The starting design was a nanobody (VHH) directed at a DeoR-family transcriptional regulator from Bacillota.

Target: MLPAERRQFILDELYRNKAVAVNELAQQLDVTPMTIRRDLQLLEENGLVEKSHGGAILTESLVKEATYHNRKLVHIEEKQRMAEAALPLIESSMSLYIDAGTTNYELAVVMAKRPWDDLTVVTNDLAIAQVLTSVSGIEVIMLGGHIDAESDSSCGVFATHMVKQMHFDISFLGTQAITPDWRIMTANSEKIDVKRACVAASDKNILLADHSKFKKHKLYYIFDMWLLDMVISDYCAEAAEQQLFEEHQITFIHV

Starting nanobody: QVQLQESGGGLVQAGGSLRLSCAASGNTSNLNTMGWYRQAPGKERELVASILLEPFSVYADSVKGRFTISRDNAKNTVYLQMNSLKPEDTAVYYCAAKVRNFDSGTGYLVSVTIYWGQGTQVTVSS

The two are predicted to dock like this:
């Protein structure tokens, strides 16, 4: 196993399990504990992990987000439940926007398990487009524009301009953070206008977000959650929060 | 501007049924979620049921299994079928609708407004 492959394995385990232990990794990978400590030091120097006693944990940041690859490994079961809950909303002959994100990727995966009739999907996510291009009855439109390497998605003025020429029955949106006062946030300013344009272009706006996105901050504001119509999440809302969602007519689907 | 007109309230015996309807008129092109709320004397207004899409109707626990919300999008009308009515269901029932507001210059969605009907009295006698 090459050193770079070993370090990627460590990151994958960390994203899957939230924490890793030096001695357990050394046994799994058949290397010395000192080799694992050196790997963790290098990953920490690059801002990818935070070392702890005997191991490492994920780094939190207002201005950074884990790469698309690493985010795919986190909360997989929750994302799959959210995707299964969203699937019944989709009917043949609809036009859909599917926003970039590993949660919405799981929606694309479950959509690909059956054929459709005359379904149109617009997306800015390279992985979502790739999954859906071979599905019978789905026409895929990939948004053009600048590709953000960390999210593997198109963004910026060209992507936004394309969306402004379109109309969707449903948009499935993702987020990096939902603040305690219910603001939808992003670490990437180039995502602001494309998300705003998608919300404006859609009859129904549905957010898929796992519990780890709640009560978090990122640098850039996009819009208030109250502009959306439905939220699908494993987040356990308190009674006062459920009442607040009802007052704003947000359909909150707990999975 | 959207106006909401409720109908179908009245007096009914416990165990009976009523069907409320609410028609939206005016600028309904940006109409979104619709729902029913109720307010008993001396109590705060509470959600009864709401609907964005048929499979994902939301119900208050106190009415689950007894009330059914439905929507006719062609008529911009929402219905509440109330079965197995109890005296505790006595209240003024209000229709509510969420309307999206767009900025004319940018075209972006900037706010939502919830419109309310005048209310219809439902009285369940024992």
């Amino acid at each position: 196993m090459l050193p770079a492959e070993r370090r990627q394995f460590i990151l994958d385990e960390l994203y899957r399990n939230k924490a890793v232990a030096v001695n357990e990794l050394a046994q799994q990978l058949d290397v010395t504990p000192m080799t694992i400590r050196r790997d963790l030091q290098l990953l920490e120097e690059n801002g990818l992990v935070e070392k702890s006693h005997g191991g490492a944990i994920l780094t939190e940041s207002l201005v950074k987000e884990a790469t698309y690859h690493n985010r795919k490994l986190v909360h997989i079961e929750e994302k799959q439940r959210m995707a299964e809950a969203a699937l019944p909303l989709i009917e043949s002959s609809m036009s859909l926007y599917i926003d970039a994100g590993t949660t919405n990727y799981e929606l694309a995966v479950v959509m690909a398990k059956r054929p459709w009739d005359d379904l149109t999907v617009v997306t800015n996510d390279l992985a979502i487009a790739q999954v859906l291009t071979s599905v019978s009855g789905i026409e895929v439109i990939m948004l053009g524009g600048h590709i953000d390497a960390e999210s593997d998605s198109s963004c910026g003025v060209f992507a936004t301009h394309m969306v402004k020429q379109m109309h969707f029955d449903i948009s499935f949106l993702g987020t990096q953070a939902i603040t305690p006062d219910w603001r939808i946030m992003t670490a990437n300013s180039e995502k602001i206008d494309v998300k705003r344009a998608c919300v404006a272009a859609s009859d129904k706006n549905i957010l898929l977000a796992d519990h780890s996105k709640f009560k978090k901050h990122k640098l850039y504001y996009i819009f208030d959650m109250w502009l959306l119509d439905m939220v699908i999440s494993d987040y356990c809302a308190e009674a006062a929060e459920q009442q607040l969602f009802e007052e704003h007519q947000i359909t909150f689907i707990h999975v | 501007q959207v106006q909401l007109q409720e109908s179908g309230g009245g007096l009914v015996q416990a165990g009976g049924s009523l069907r409320l309807s609410c028609a939206a008129s005016g600028n309904t092109s940006n109409l979104n979620t619709m729902g029913w709320y109720r307010q008993a004397p001396g109590k705060e207004r509470e959600l009864v049921a709401s609907i964005l899409l048929e499979p994902f109707s939301v119900y208050a626990d106190s009415v689950k299994g007894r009330f059914t919300i439905s929507r006719d999008n062609a008529k911009n009308t929402v219905y509440l079928q109330m079965n197995s009515l109890k005296p505790e269901d006595t209240a003024v029932y209000y229709c509510a609708a969420k309307v999206r507001n767009f900025d004319s210059g940018t075209g972006y969605l900037v706010s939502v407004t919830i419109y309310w009907g005048q209310g219809t009295q439902v009285t369940v006698s024992s």

Numbering runs sequentially along each chain, without an antibody scheme. The nanobody's CDR3 lay across target helices and the loops holding target Asp229 and Gln249, while CDR2 rested against target Leu89, Lys204 and Met230. CDR1 and the framework added peripheral contacts. All structures and binding effects here were computed and would need confirming by experiment. Each mutant was compared with the parent, the best design up to that point.

## Mutant 1: positions 97 and 108

The CDR3 pair p.Ala97Asn and p.Tyr108Val was likely a large setback for predicted binding. Tyr108 had leaned on target Lys164, Arg196 and Ala197, whereas valine made no lasting contact. Position 97 only grazed target Gln249 either way, but binder Lys98 next door lost its salt bridge to target Asp229. Either edit could have been responsible.

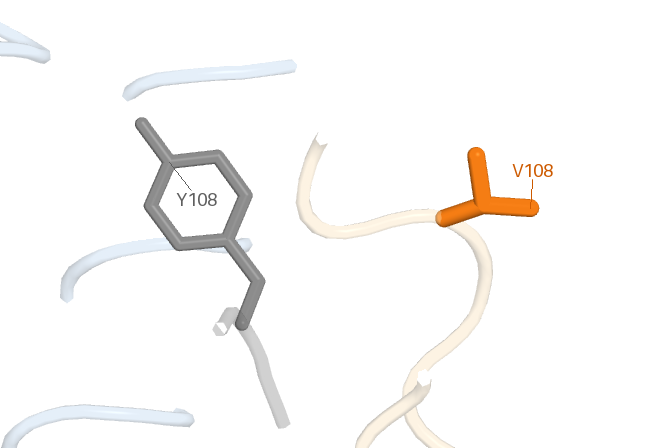
Close-up of p.Tyr108Val, with the old side chain gray and the new one orange; target residues, blue elsewhere, are too distant to appear. Each close-up shows one of several predicted models, with close polar atoms joined by dashes; the description keeps to bonds found in a majority of the models.

## Mutant 2: positions 52 and 56

Against the parent, p.Leu52Tyr with p.Phe56Trp came out as a tie in predicted binding. Both CDR2 positions let go of target Met230. Tyr52 hydrogen-bonded to target Thr251 and Trp56 reached target Lys204, which may have compensated.

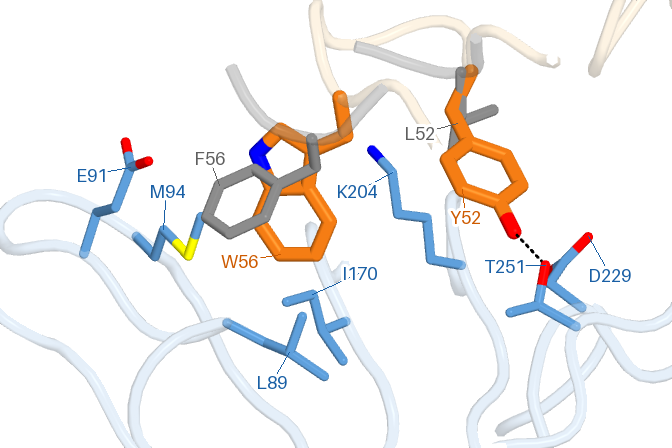
Edits p.Leu52Tyr and p.Phe56Trp, with target Leu89, Lys204, Asp229 and Thr251.

## Mutant 3: positions 35 and 109

The binder was changed by p.Gly35Ala and p.Leu109Glu, and predicted binding was impaired. In CDR3, Leu109 had covered target Val199 and Leu227, a nonpolar patch ill suited to a carboxylate, and glutamate found no stable partner. Binder Lys98 also lost its salt bridge. CDR1 position 35 still only brushed target Gln249, though its share was not isolated.

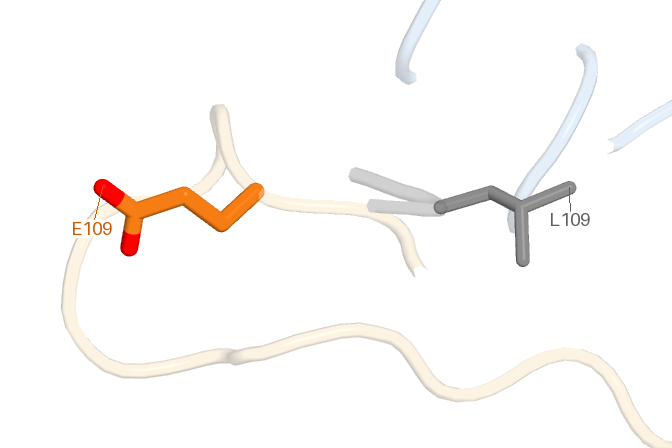
Edit p.Leu109Glu, with no target residue near enough to draw.

## Mutant 4: positions 98 and 100

In the p.Lys98Arg and p.Arg100Lys mutant, predicted recognition of the target was better. Arg98 kept the salt bridge to target Asp229 and hydrogen-bonded to the backbone of target Trp226, Leu228 and His248, as suits a guanidinium group that donates in several directions. Lys100 traded a bond to the target backbone at Ser202 for one at Asp203, and also paired with Asp229. Either CDR3 edit may have helped, and both were carried forward.

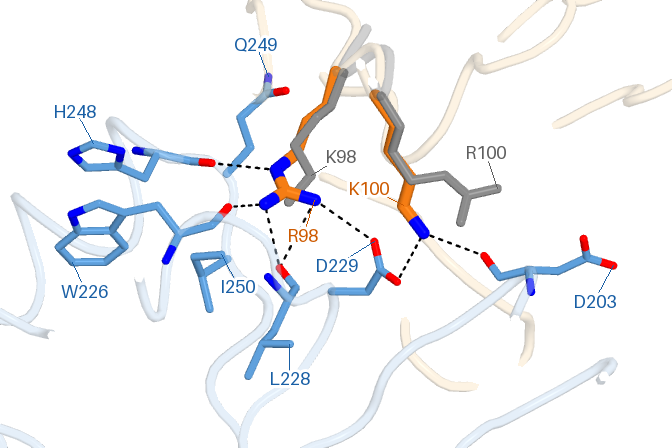
Edits p.Lys98Arg and p.Arg100Lys, with target Asp203, Trp226, Leu228, Asp229 and His248.

## Mutant 5: position 108

The edit p.Tyr108Asp was likely a wash for predicted binding. Aspartate gave up the ring's contacts with target Lys164, Arg196 and Ala197 and merely skimmed target Ala200. The ring therefore seemed dispensable, casting suspicion on Asn97 in mutant 1, although Val108 was never tested alone.

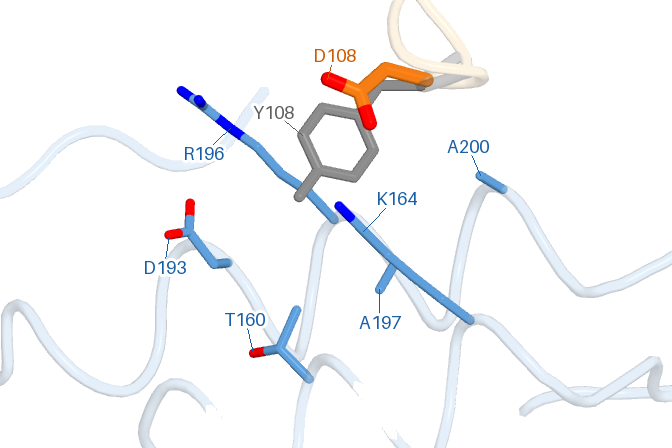
Edit p.Tyr108Asp, with target Lys164, Arg196, Ala197 and Ala200.

## Mutant 6: position 32

Comparing p.Asn32Ser with the parent, the predicted binding advantage went to the mutant. This CDR1 position hydrogen-bonded to target Asp229 before and after, and binder Arg98 actually lost its main-chain bond to target Gln249. The contacts did not explain the gain. Ser32 was kept.

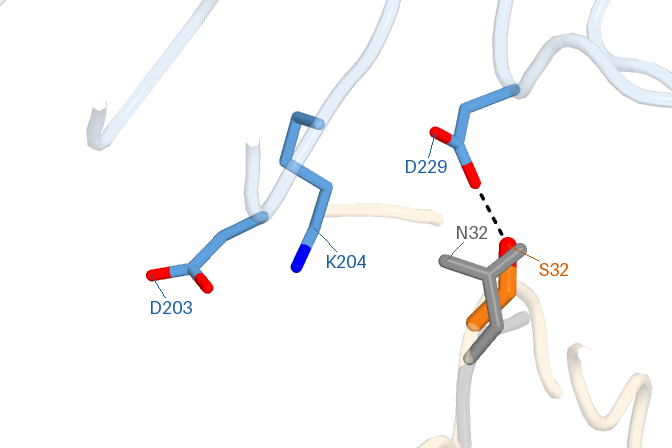
Edit p.Asn32Ser, with target Asp203, Lys204 and Asp229.

## Mutant 7: positions 32 and 55

Introducing p.Ser32Thr and p.Pro55Ser had no net effect on computed binding. Thr32 lost the hydrogen bond to target Asp229. In CDR2, where proline had scarcely reached target Pro88, Ser55 gained a bond to target Glu91. Loss and gain may have cancelled.

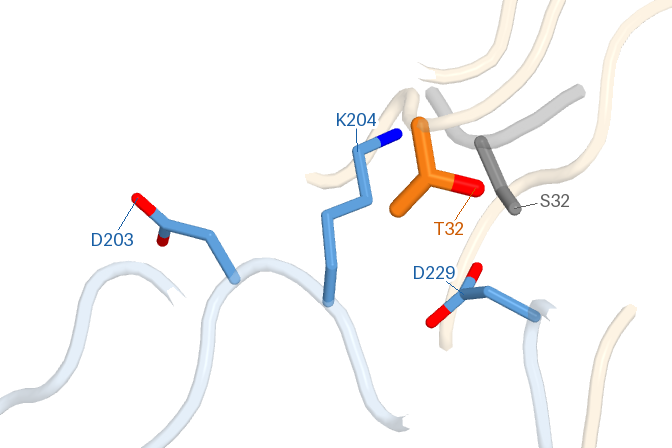
Edit p.Ser32Thr, with target Asp203, Lys204 and Asp229.

## Mutant 8: position 108

In the p.Tyr108Trp mutant, modelled recognition was intact but no better. Tryptophan lay against the same target residues as tyrosine: Lys164, Arg196 and Ala197. As with aspartate, this suggested a permissive site.

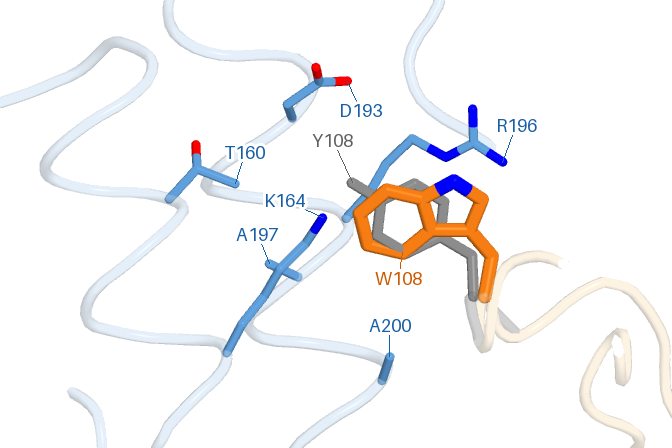
Edit p.Tyr108Trp, with target Lys164, Arg196 and Ala197.

## Mutant 9: positions 109 and 114

Together, p.Leu109Val and p.Ile114Thr were likely a major setback for predicted binding. Val109 still met target Val199 and Leu227. Further along CDR3, Thr114 hydrogen-bonded to target Gln249 but lost isoleucine's contact with target His248, and binder Arg98 lost its salt bridge to Asp229. Less nonpolar bulk may have loosened the loop, though the edits could not be separated.

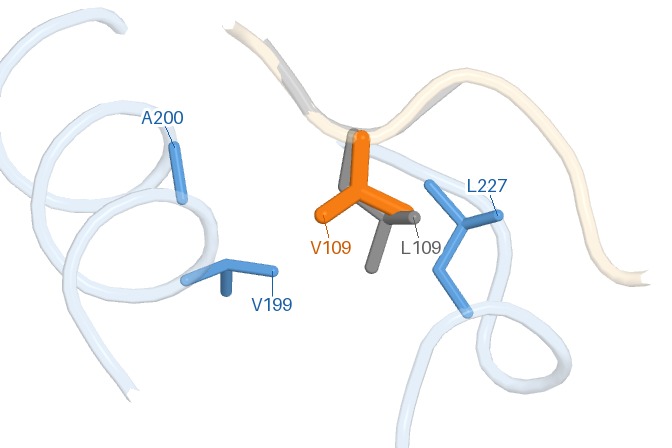
Edit p.Leu109Val, with target Val199, Ala200 and Leu227.

## Mutant 10: positions 52 and 102

The contest between the parent and p.Leu52Phe with p.Phe102Tyr ended level in predicted binding. Phe52 retained leucine's contacts with target Lys204, Asp229 and Met230 and added Ile206. In CDR3, Tyr102 sat more loosely against target Ala200 than phenylalanine had, possibly offsetting any benefit.

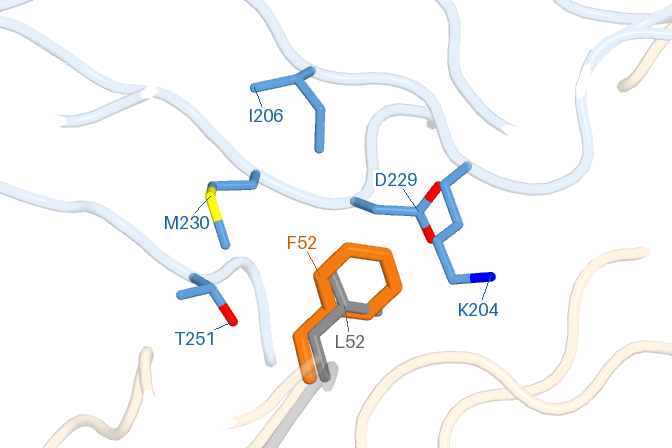
Edit p.Leu52Phe, with target Lys204, Ile206, Asp229 and Met230.

## Mutant 11: positions 56 and 98

The binder received p.Phe56Trp and p.Arg98Phe, and a severe impairment of predicted binding followed. The complex could not be placed reliably, leaving the new contacts unknown. Trp56 had been tolerated in mutant 2, so the likelier cause was Phe98, which could supply neither arginine's charge nor its side-chain hydrogen bonds.

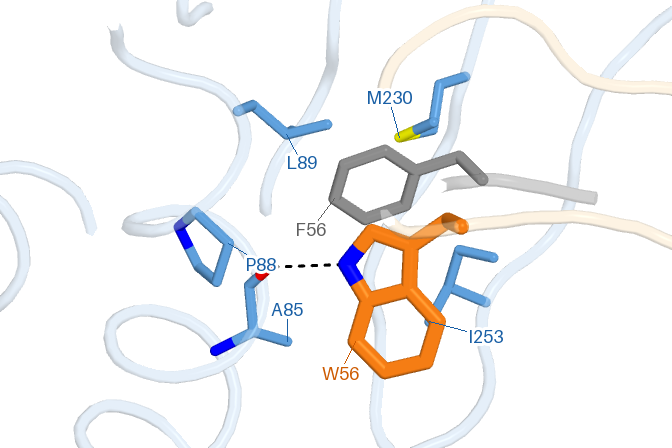
Edit p.Phe56Trp, with target Pro88, Leu89, Met230 and Ile253.

## Mutant 12: position 55

With p.Pro55His, predicted recognition was better. Where proline had offered almost nothing, histidine rested against target Glu91 and hydrogen-bonded to both it and the backbone of target Leu89. Binder Thr33 and Leu52 gained bonds to target Lys204, while Ser32 lost its bond to Asp229 and framework contacts with target Glu246 lapsed. Ser55 had also bonded to Glu91, so the ring's longer reach and broader contact probably mattered. His55 joined the parent.

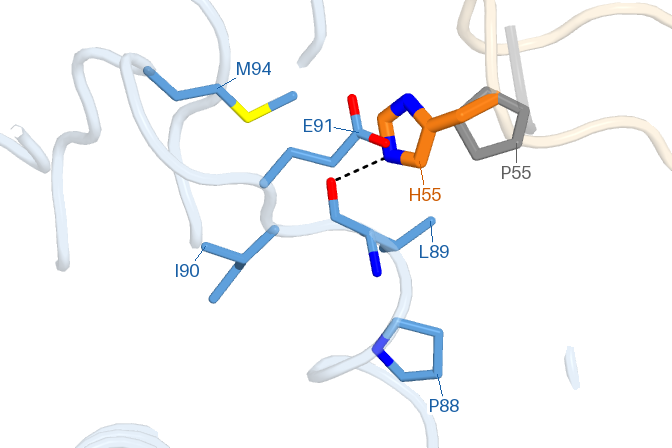
Edit p.Pro55His, with target Pro88, Leu89 and Glu91.

## Mutant 13: position 53

The edit p.Leu53Tyr was likely a setback for predicted binding. Leucine had nestled against target Leu89 and Ile170, whereas tyrosine lay against target Lys204. Binder His55 lost its bond to Leu89, and Thr33 and Leu52 lost theirs to Lys204, suggesting that the bulkier ring displaced CDR2.

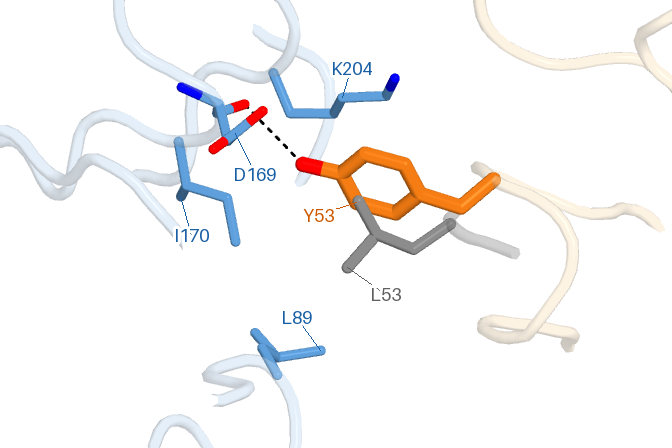
Edit p.Leu53Tyr, with target Leu89, Ile170 and Lys204.

## Mutant 14: position 98

Between p.Arg98Met and the parent, predicted binding favored the parent. Methionine still touched target Gln249 but lost the salt bridge to Asp229 and the bonds to the target backbone. Binder Lys100 paired with Asp229 instead, apparently without making up the loss. Position 98 seemed to need a positively charged donor as well as length.

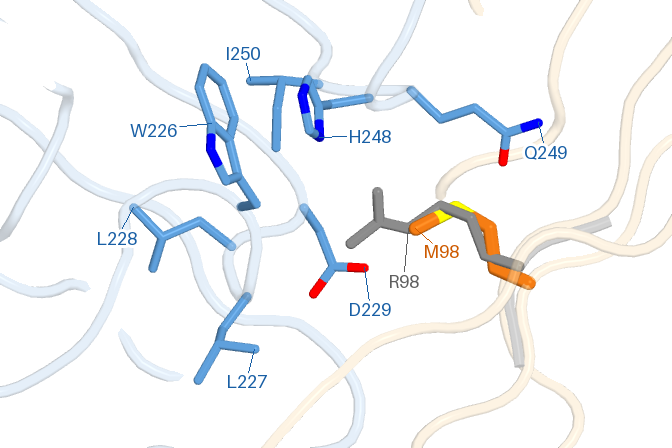
Edit p.Arg98Met, with target Trp226, Leu228, Asp229, His248 and Gln249.

## Mutant 15: position 107

The binder was changed by p.Gly107Tyr, and predicted binding was sharply impaired. Both residues only grazed target Ala200, so the contacts gave no explanation. CDR3 may have relied on a backbone shape that glycine adopts more easily.

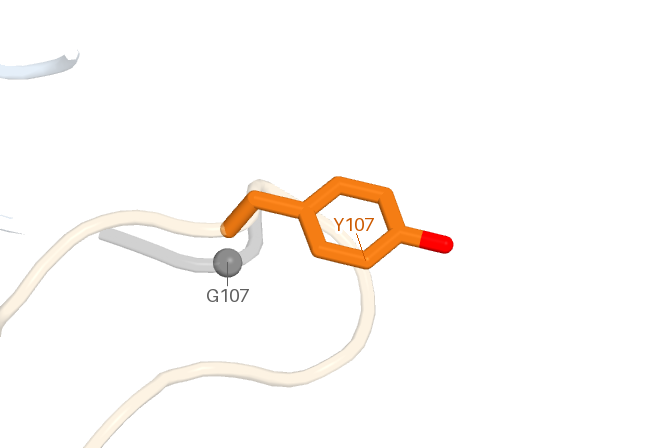
Edit p.Gly107Tyr, with no target residue within drawing range.

## Mutant 16: position 109

In the p.Leu109Tyr mutant, computed recognition was poorer. Tyrosine stayed on target Leu227 but shifted from Val199 to Ala200. Binder Phe102 lost Ala200, and Lys100 exchanged its bonds to the target backbone for a salt bridge to Asp229. With the glutamate and valine mutants, this suggested a patch best matched by leucine's size and nonpolar character.

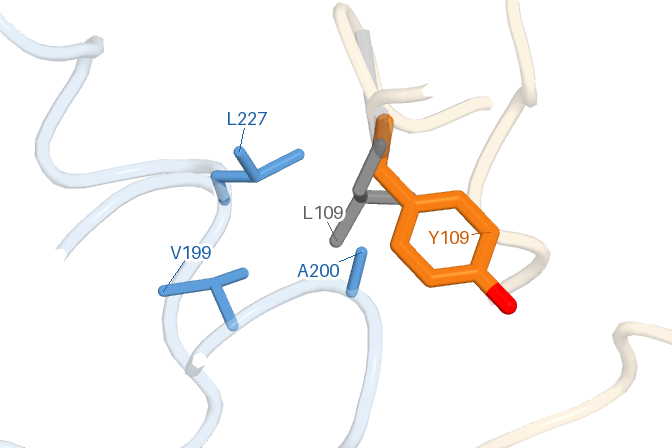
Edit p.Leu109Tyr, with target Val199, Ala200 and Leu227.

## Mutant 17: position 114

The edit p.Ile114Val was likely neutral for predicted binding. Valine preserved the contacts with target His248 and Gln249. A shorter side chain thus seemed acceptable, so the drop in mutant 9 may have reflected threonine's polarity, Val109, or both.

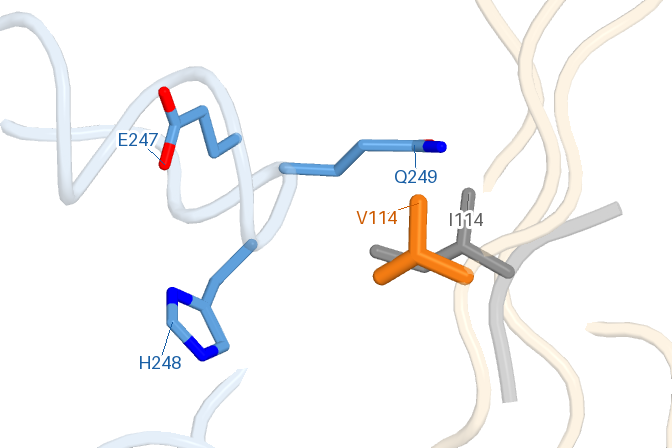
Edit p.Ile114Val, with target Glu247, His248 and Gln249.

## The resulting design

The best design was mutant 12, carrying p.Asn32Ser, p.Pro55His, p.Lys98Arg and p.Arg100Lys. Its predicted binding was far better than the start's, and its interface was modelled with confidence.

Final nanobody: QVQLQESGGGLVQAGGSLRLSCAASGNTSNLSTMGWYRQAPGKERELVASILLEHFSVYADSVKGRFTISRDNAKNTVYLQMNSLKPEDTAVYYCAARVKNFDSGTGYLVSVTIYWGQGTQVTVSS

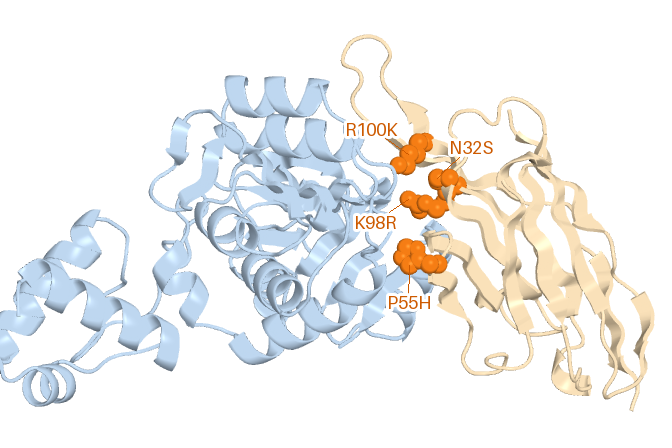
The whole final complex, with the target pale blue, the binder pale orange and side chains differing from the start as orange spheres.

## What the target wants

The predictions favored a positively charged donor at binder position 98, facing target Asp229 and the surrounding backbone, with Arg98 and Lys100 the best pairing tried. They also favored histidine at 55, reaching target Leu89 and Glu91, and serine at 32 for reasons that remained unclear. Leucine suited the target's nonpolar patches, with binder Leu53 against Leu89 and Ile170, and binder Leu109 against Val199 and Leu227.

Binder position 108 accepted very different side chains, 114 accepted isoleucine or valine, and 52 and 56 tolerated aromatic replacements in paired edits. The predictions argued against a nonpolar residue at 98 and against tyrosine at 53, 107 or 109. Asn97, Glu109, Val109 and Thr114 also deserved caution, although each was seen only alongside another edit.